Researcher: The target is a rhodanese domain-containing protein from Bacillales.

Target sequence: MHADHKLDAKGLACPMPIVRTKKSMANLQEGEVLEITTTDKGSLADMKAWCRSTGNEYLSGSEEGNVQVHYIKRVEKKQYVPKTELKSISNEELEAIIAEKPAVILDVREPEEYAGGHIPGAHSVPLAQVENYIAALPEEETVYVLCKSGKRSQAACDNIRSNGRENLIRVTPGMSEWNGPIATSLAATAGVR

Starting minibinder: QSEEEMLRLMRQYLRARRSFVKYLAVDDDDISDAEIKRIERMFREMFGDKYAEVEERYYAFQQ

The two are predicted to dock like this:
Amino acid sequence: MHADHKLDAKGLACPMPIVRTKKSMANLQEGEVLEITTTDKGSLADMKAWCRSTGNEYLSGSEEGNVQVHYIKRVEKKQYVPKTELKSISNEELEAIIAEKPAVILDVREPEEYAGGHIPGAHSVPLAQVENYIAALPEEETVYVLCKSGKRSQAACDNIRSNGRENLIRVTPGMSEWNGPIATSLAATAGVR
Amino acid sequence: QSEEEMLRLMRQYLRARRSFVKYLAVDDDDISDAEIKRIERMFREMFGDKYAEVEERYYAFQQ
């Protein structure tokens, strides 16, 4: 298969093939094809999942011996999702809402980011865990989703909606510009078991 | 004891792999060399000397 660029990621263990692919893809123009060679058997699944999440097109993957060869096309991410309206509110709007009543707030940042300061009452639900967490909630439950700067919350919401779950509100810009009350890991009832 | 620890490590391996793929899909800014080194170190330290065994067992289980 034709490729415009090549990346040799042989000998790299998880997660480095994806890290190198991400860096290479950032330098490609829309429509260009990257060939990646790997020796990590999990890369077939990882590359497909990464493409699904980023909107890049996984053209093909093959394995011969211990070597996998992947072909990924740089694609404008908007073609991945028809633009059904995802509701969003500002940080200030969320602060006003939670001042009146409890709300289900998911902080999809990593646990260390959460521990260092989070909205009081927010649940620490890193992006990888969000599907399992949301599946346990009633579908009519409105869920507010935020992260540091909006990118992870968008990805979380897109993923949840692709599985048919609605009643999501993205909070922007997120913790990078949050001026309301802050709790820390000392109030570590977040994720209480 | 050894079987329970290996099963726990395999579950950690699965979670870590899924987590890093999703994390790397969200941050589209260039990743610094320092961040790359932290990620590499964290993943290898998660399993210590058992990394190769955990990885091999995981792929055998997928068959």

Modeller: Every structure and binding outcome here is predicted, not measured.

Researcher: Round 1 is I36->K. Would that variant lose grip on the target?

Modeller: Yes, its predicted grip loosens. Binder I36, in helix 2, rests against target M16 and V19; with lysine, no reliable pose emerges. Positive charge probably fits poorly so near target K23. The starting design stays.

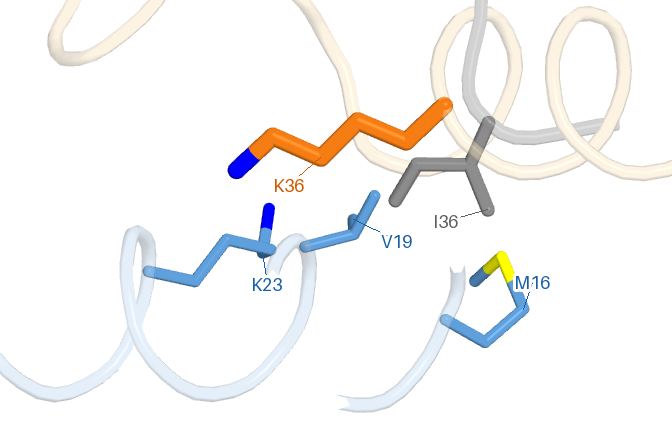
I36->K near target M16, V19 and K23, with the old side chain gray, the new one orange and target residues blue. Here and below, any dashes link polar atoms that lie close in one sampled model; some don't hold up in repeat predictions, and the text doesn't count them.

Researcher: Would A25->E + D29->E be expected to raise or lower binding?

Modeller: Lower it, most likely. Binder A25 grazes target W50, S53 and T54, and loop residue D29 grazes target K22. The mutant cannot be placed confidently, and neither glutamate can be blamed alone.

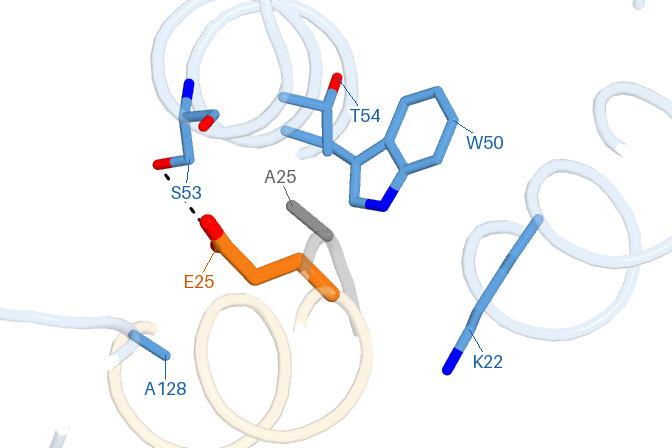
A25->E with target W50, S53 and T54.

Researcher: Would L24->E help or hurt the interaction?

Modeller: Hurt, by prediction. Binder L24, in helix 1, nestles against target I18, V19 and K22, its backbone hydrogen-bonding to K22 and W50. Glutamate leaves the pose uncertain, plausibly because burying charge in this greasy patch is costly.

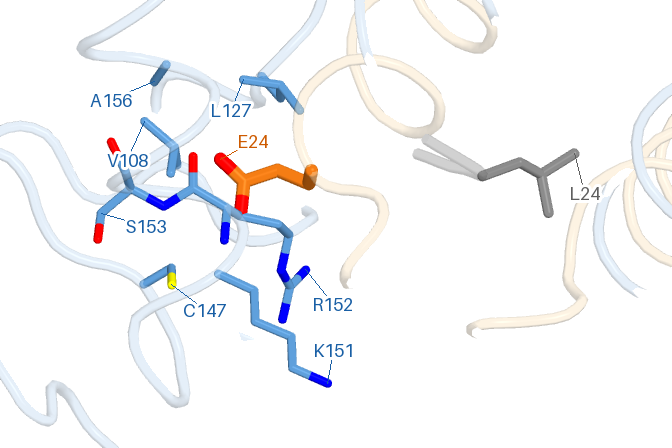
L24->E overlaid on the earlier pose, with target L127, K151 and R152.

Researcher: Would an A25->R variant lose grip?

Modeller: Yes, the modelled grip loosens, and no dependable pose remains. Arginine may be too long for the spot alanine occupies beside target W50, S53 and T54.

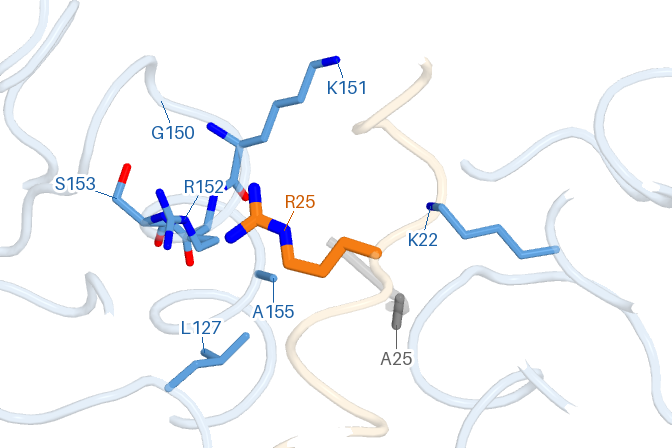
A25->R overlaid on the earlier pose, with target K22, K151 and R152.

Researcher: Should D29->S + I31->V raise or lower binding?

Modeller: Neither; predicted binding is about the same. In the binder's loop, S29 hydrogen-bonds to target K22, while V31 keeps the backbone bond to target K23 and leans on both lysines. The added contacts bring no clear gain, so neither mutation is kept.

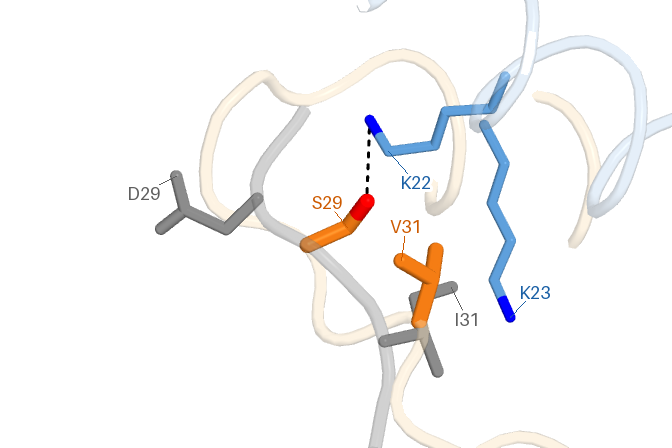
D29->S + I31->V with target K22 and K23.

Researcher: Does A25->G help or hurt?

Modeller: It is predicted to hurt. Alanine's light contacts give way to an unresolved pose. Smallness alone seems insufficient: glycine's flexibility may unsettle helix 1.

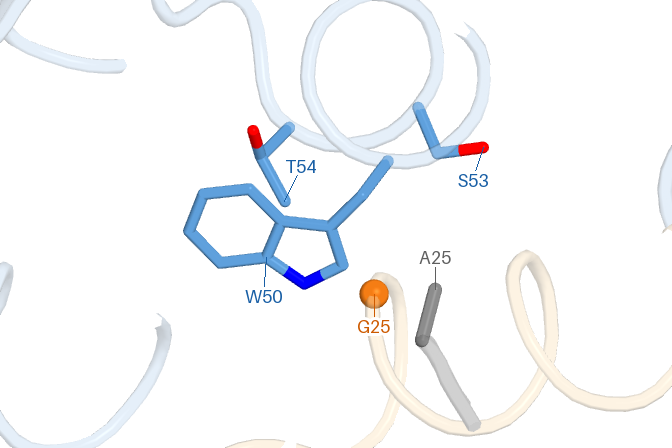
A25->G with target W50, S53 and T54.

Researcher: Would the binder lose grip with A25->P + D28->T?

Modeller: Yes, a looser grip is expected, with no convincing placement. Proline tends to disrupt helices, but the pair also replaces binder D28, which brushes target K22 and K151, so the cause is unclear.

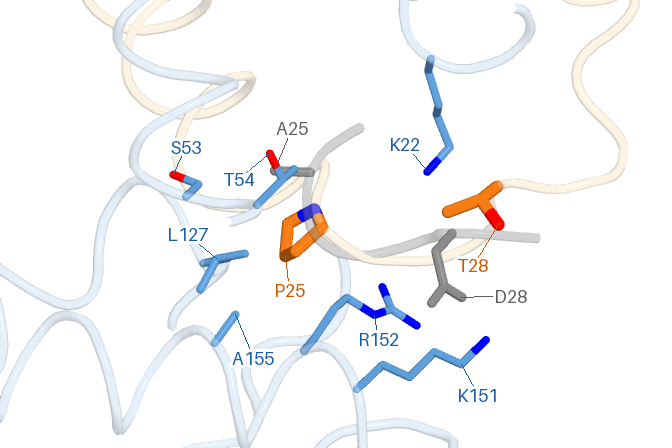
A25->P + D28->T with target K22, S53, T54 and K151.

Researcher: Would R17->N + D29->R raise or lower binding?

Modeller: Lower it, the prediction says. Binder R17 lies against target C14 and G42 and forms salt bridges with D40 and D46. The variant has no trustworthy pose. Losing those bridges could explain it, as could putting arginine near target K22.

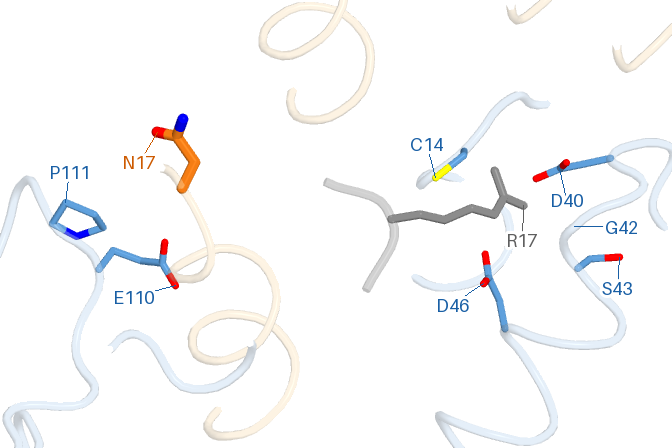
R17->N with target C14, D40, G42 and D46.

Researcher: Would A25->H help or hurt?

Modeller: Hurt, as modelled. The binder finds no settled position, perhaps because the ring crowds the surface near target W50 that alanine only skims. The start remains the best design so far.

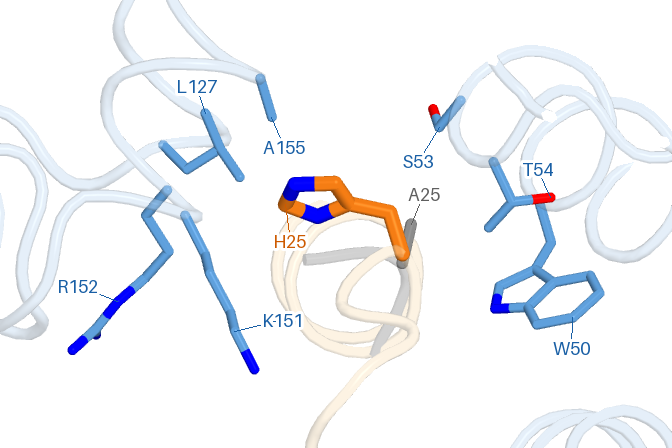
A25->H with target W50, S53 and T54.

Researcher: If the Y59->Q variant were made, would it lose grip?

Modeller: No, its predicted grip tightens. Binder Y59, in helix 3, hydrogen-bonds to target D40 and rests on K41. Glutamine keeps the D40 bond and adds one to the K41 backbone. The pose shifts: binder Y58 meets target G42, and binder Q62 and Q63 meet K41, while binder I39 leaves target P15. The slimmer side chain may let the helix settle closer. This mutation is carried forward.

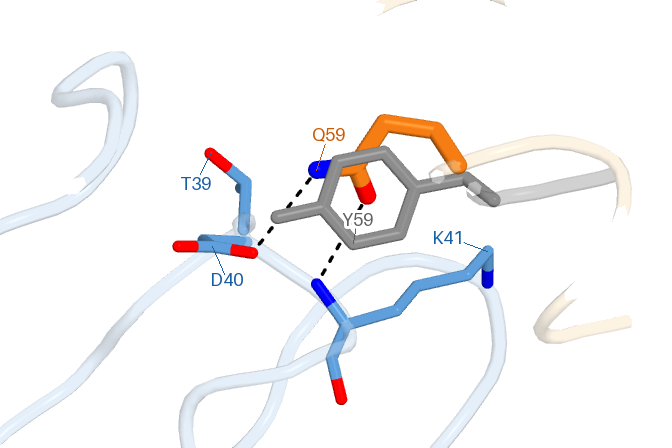
Y59->Q with target T39, D40 and K41.

Researcher: Relative to that design, would Q12->F + F43->L raise or lower binding?

Modeller: Lower binding is expected. Binder position 12 has no stable contact either way. Binder F43 presses on target C14, which leucine hardly reaches, although binder F20 gains target P15 as the pose moves. The lost ring may matter, but its effect isn't isolated.

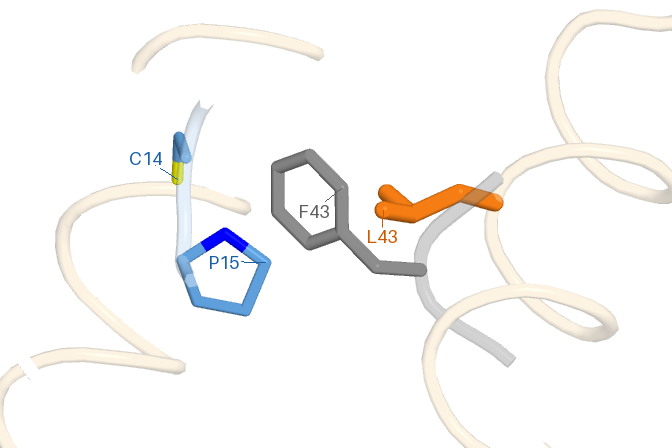
F43->L with target C14 and P15.

Researcher: Does L24->I help or hurt?

Modeller: It hurts in the prediction. Isoleucine still touches target I18, V19 and K22, but the backbone bond to W50 disappears. The binder shifts, its D33 replacing D30 in a salt bridge with target K23. Branching next to the backbone probably spoils the fit.

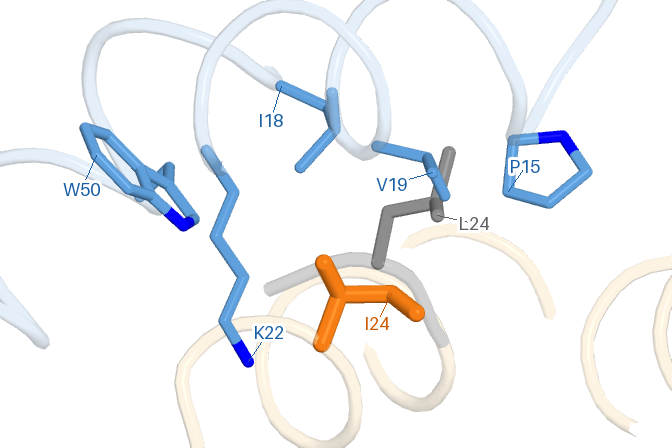
L24->I with target I18, V19, K22 and W50.

Researcher: Would Y13->H cost the binder grip?

Modeller: Yes, its computed grip loosens. Binder Y13 only skims target C14, and histidine makes no lasting contact. That small difference doesn't explain the result.

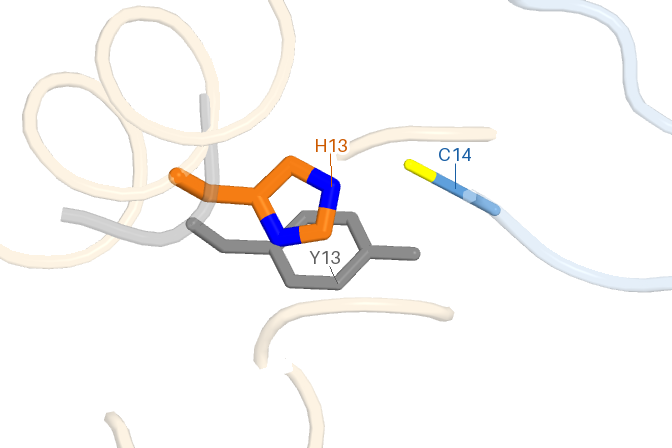
Y13->H with target C14.

Researcher: Would I36->E raise or lower binding?

Modeller: Raise it, by a large predicted margin. Glutamate preserves the packing against target M16 and V19 and adds a salt bridge to K23. In the shifted pose, binder F20 and I31 gain target P15 and V19 respectively, binder D33 takes over from D30 at K23, and binder Q63 leaves target K41. Given lysine's result here, complementary charge is the likely reason. E36 joins Q59 in the best design so far.

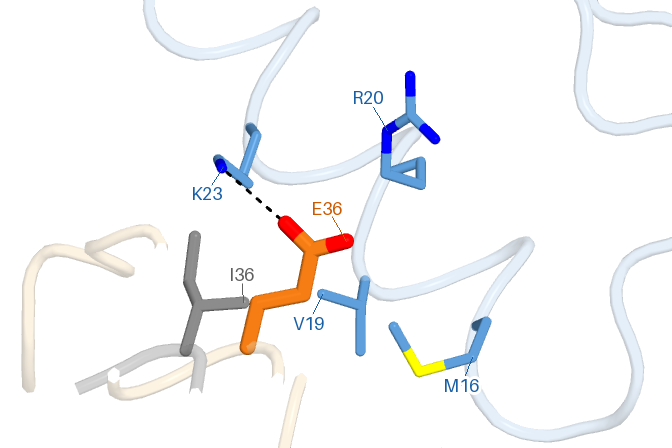
I36->E with target M16, V19, R20 and K23.

Researcher: Would A25->W + E36->Q help or hurt?

Modeller: It is predicted to hurt badly. Binder A25 now sits against target S53, and tryptophan also reaches T54 and A155. Glutamine keeps target M16 and V19 but loses the K23 salt bridge, and the pose moves. Added bulk, lost charge or both could be responsible.

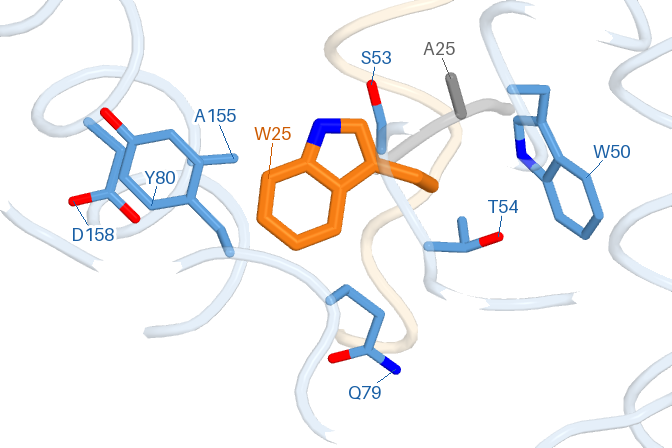
A25->W with target S53, T54 and A155.

Researcher: Would an R17->Y + Y23->F variant lose grip?

Modeller: Yes, the modelled grip loosens sharply, with no credible pose. Binder Y23 has no consistent contact beforehand, whereas R17 bridges to target D40 and D46, which neutral tyrosine cannot do. That makes position 17 the likelier cause, though the mutations come together.

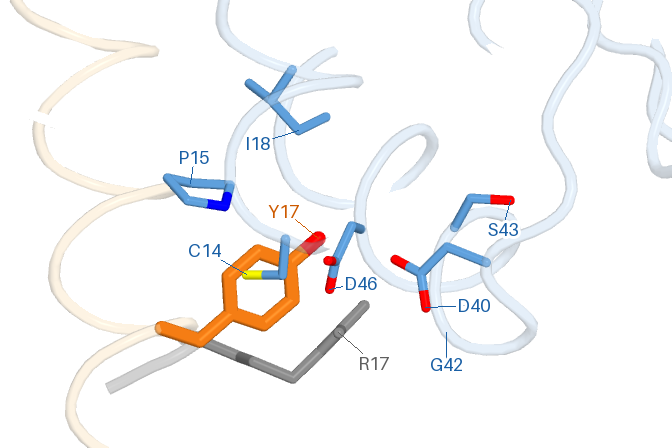
R17->Y with target C14, D40, G42 and D46.

Researcher: Should A25->I raise or lower binding?

Modeller: Lower it greatly, by prediction. Where alanine touches target S53, isoleucine moves onto I18, V19 and K22. Binder L24 loses its packing on the first two and its backbone bond to the third. The larger residue apparently displaces its neighbour and pulls helix 1 out of position.

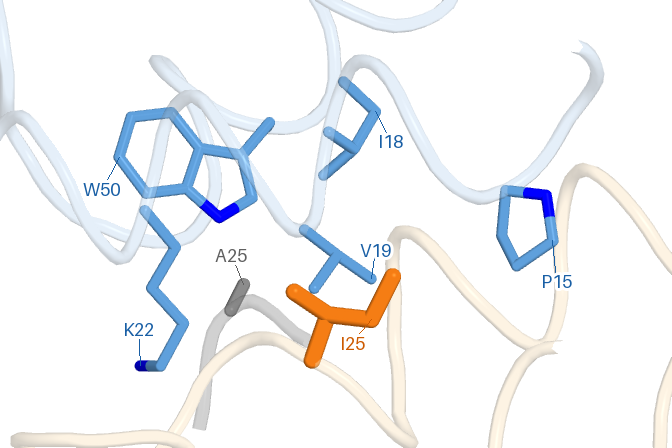
A25->I with target I18, V19 and K22.

Researcher: Would Q12->K + D27->M help or hurt?

Modeller: Help, according to the prediction. Binder position 12 still lacks a regular partner. In the loop, D27 only brushes target K151, whereas M27 hydrogen-bonds through its backbone to target K22. As the pose adjusts, binder Y23 meets target L127, binder V26 meets target N159, and binder D29 forms a salt bridge with target K22; binder I31 leaves target V19. A reseated loop may explain the gain, but neither mutation is tested alone. Both are kept.

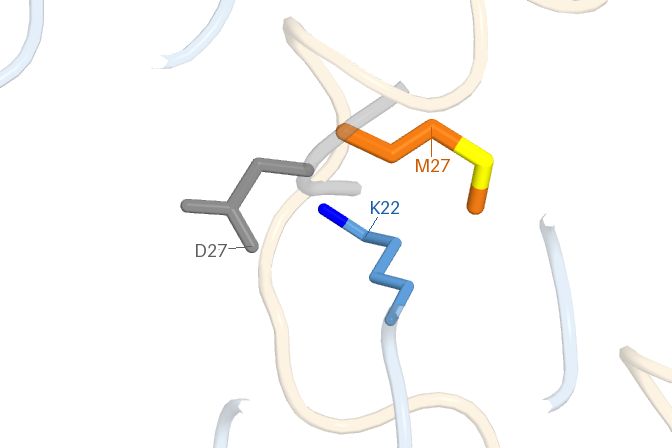
D27->M with target K22.

Researcher: Which design is best overall?

Modeller: The one carrying Q12->K + D27->M + I36->E + Y59->Q. It is predicted to bind far better than the start, with a confidently modelled interface.

Its sequence: QSEEEMLRLMRKYLRARRSFVKYLAVMDDDISDAEEKRIERMFREMFGDKYAEVEERYQAFQQ

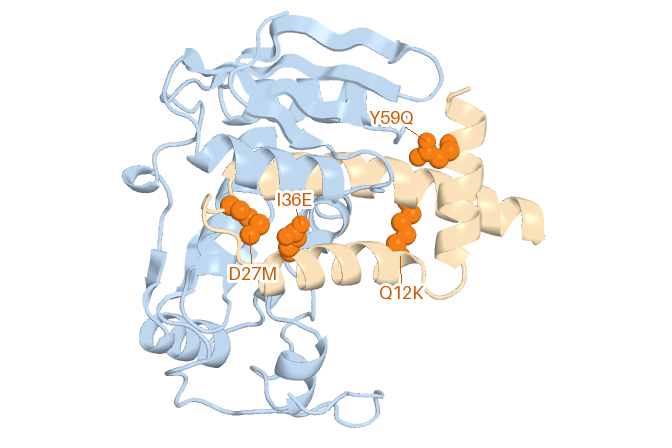
The final complex, target pale blue and binder pale orange, with side chains that differ from the start as orange spheres.

Researcher: What does this target want from a binder?

Modeller: In helix 1, the predictions favor arginine at 17 for target D40 and D46, leucine at 24 for target I18 and V19, and small, helix-friendly alanine at 25. Binder F20 and F43 cover target P15, and binder V21 covers target A49 and W50.

They also favor acids facing the target's basic residues, above all glutamate at 36, which in the final model bridges to R20 and K23 while packing against M16 and V19. Binder D28, D29 and D33 pair with target K151, K22 and K23 respectively. In helix 3, glutamine at 59 supplies hydrogen bonds to target D40 and K41.

On the binder, they argue against lysine at 36, glutamate or isoleucine at 24, histidine at 13, and glycine or larger residues at 25. Replacing R17 or F43 also looks risky, though that evidence comes only from paired mutations.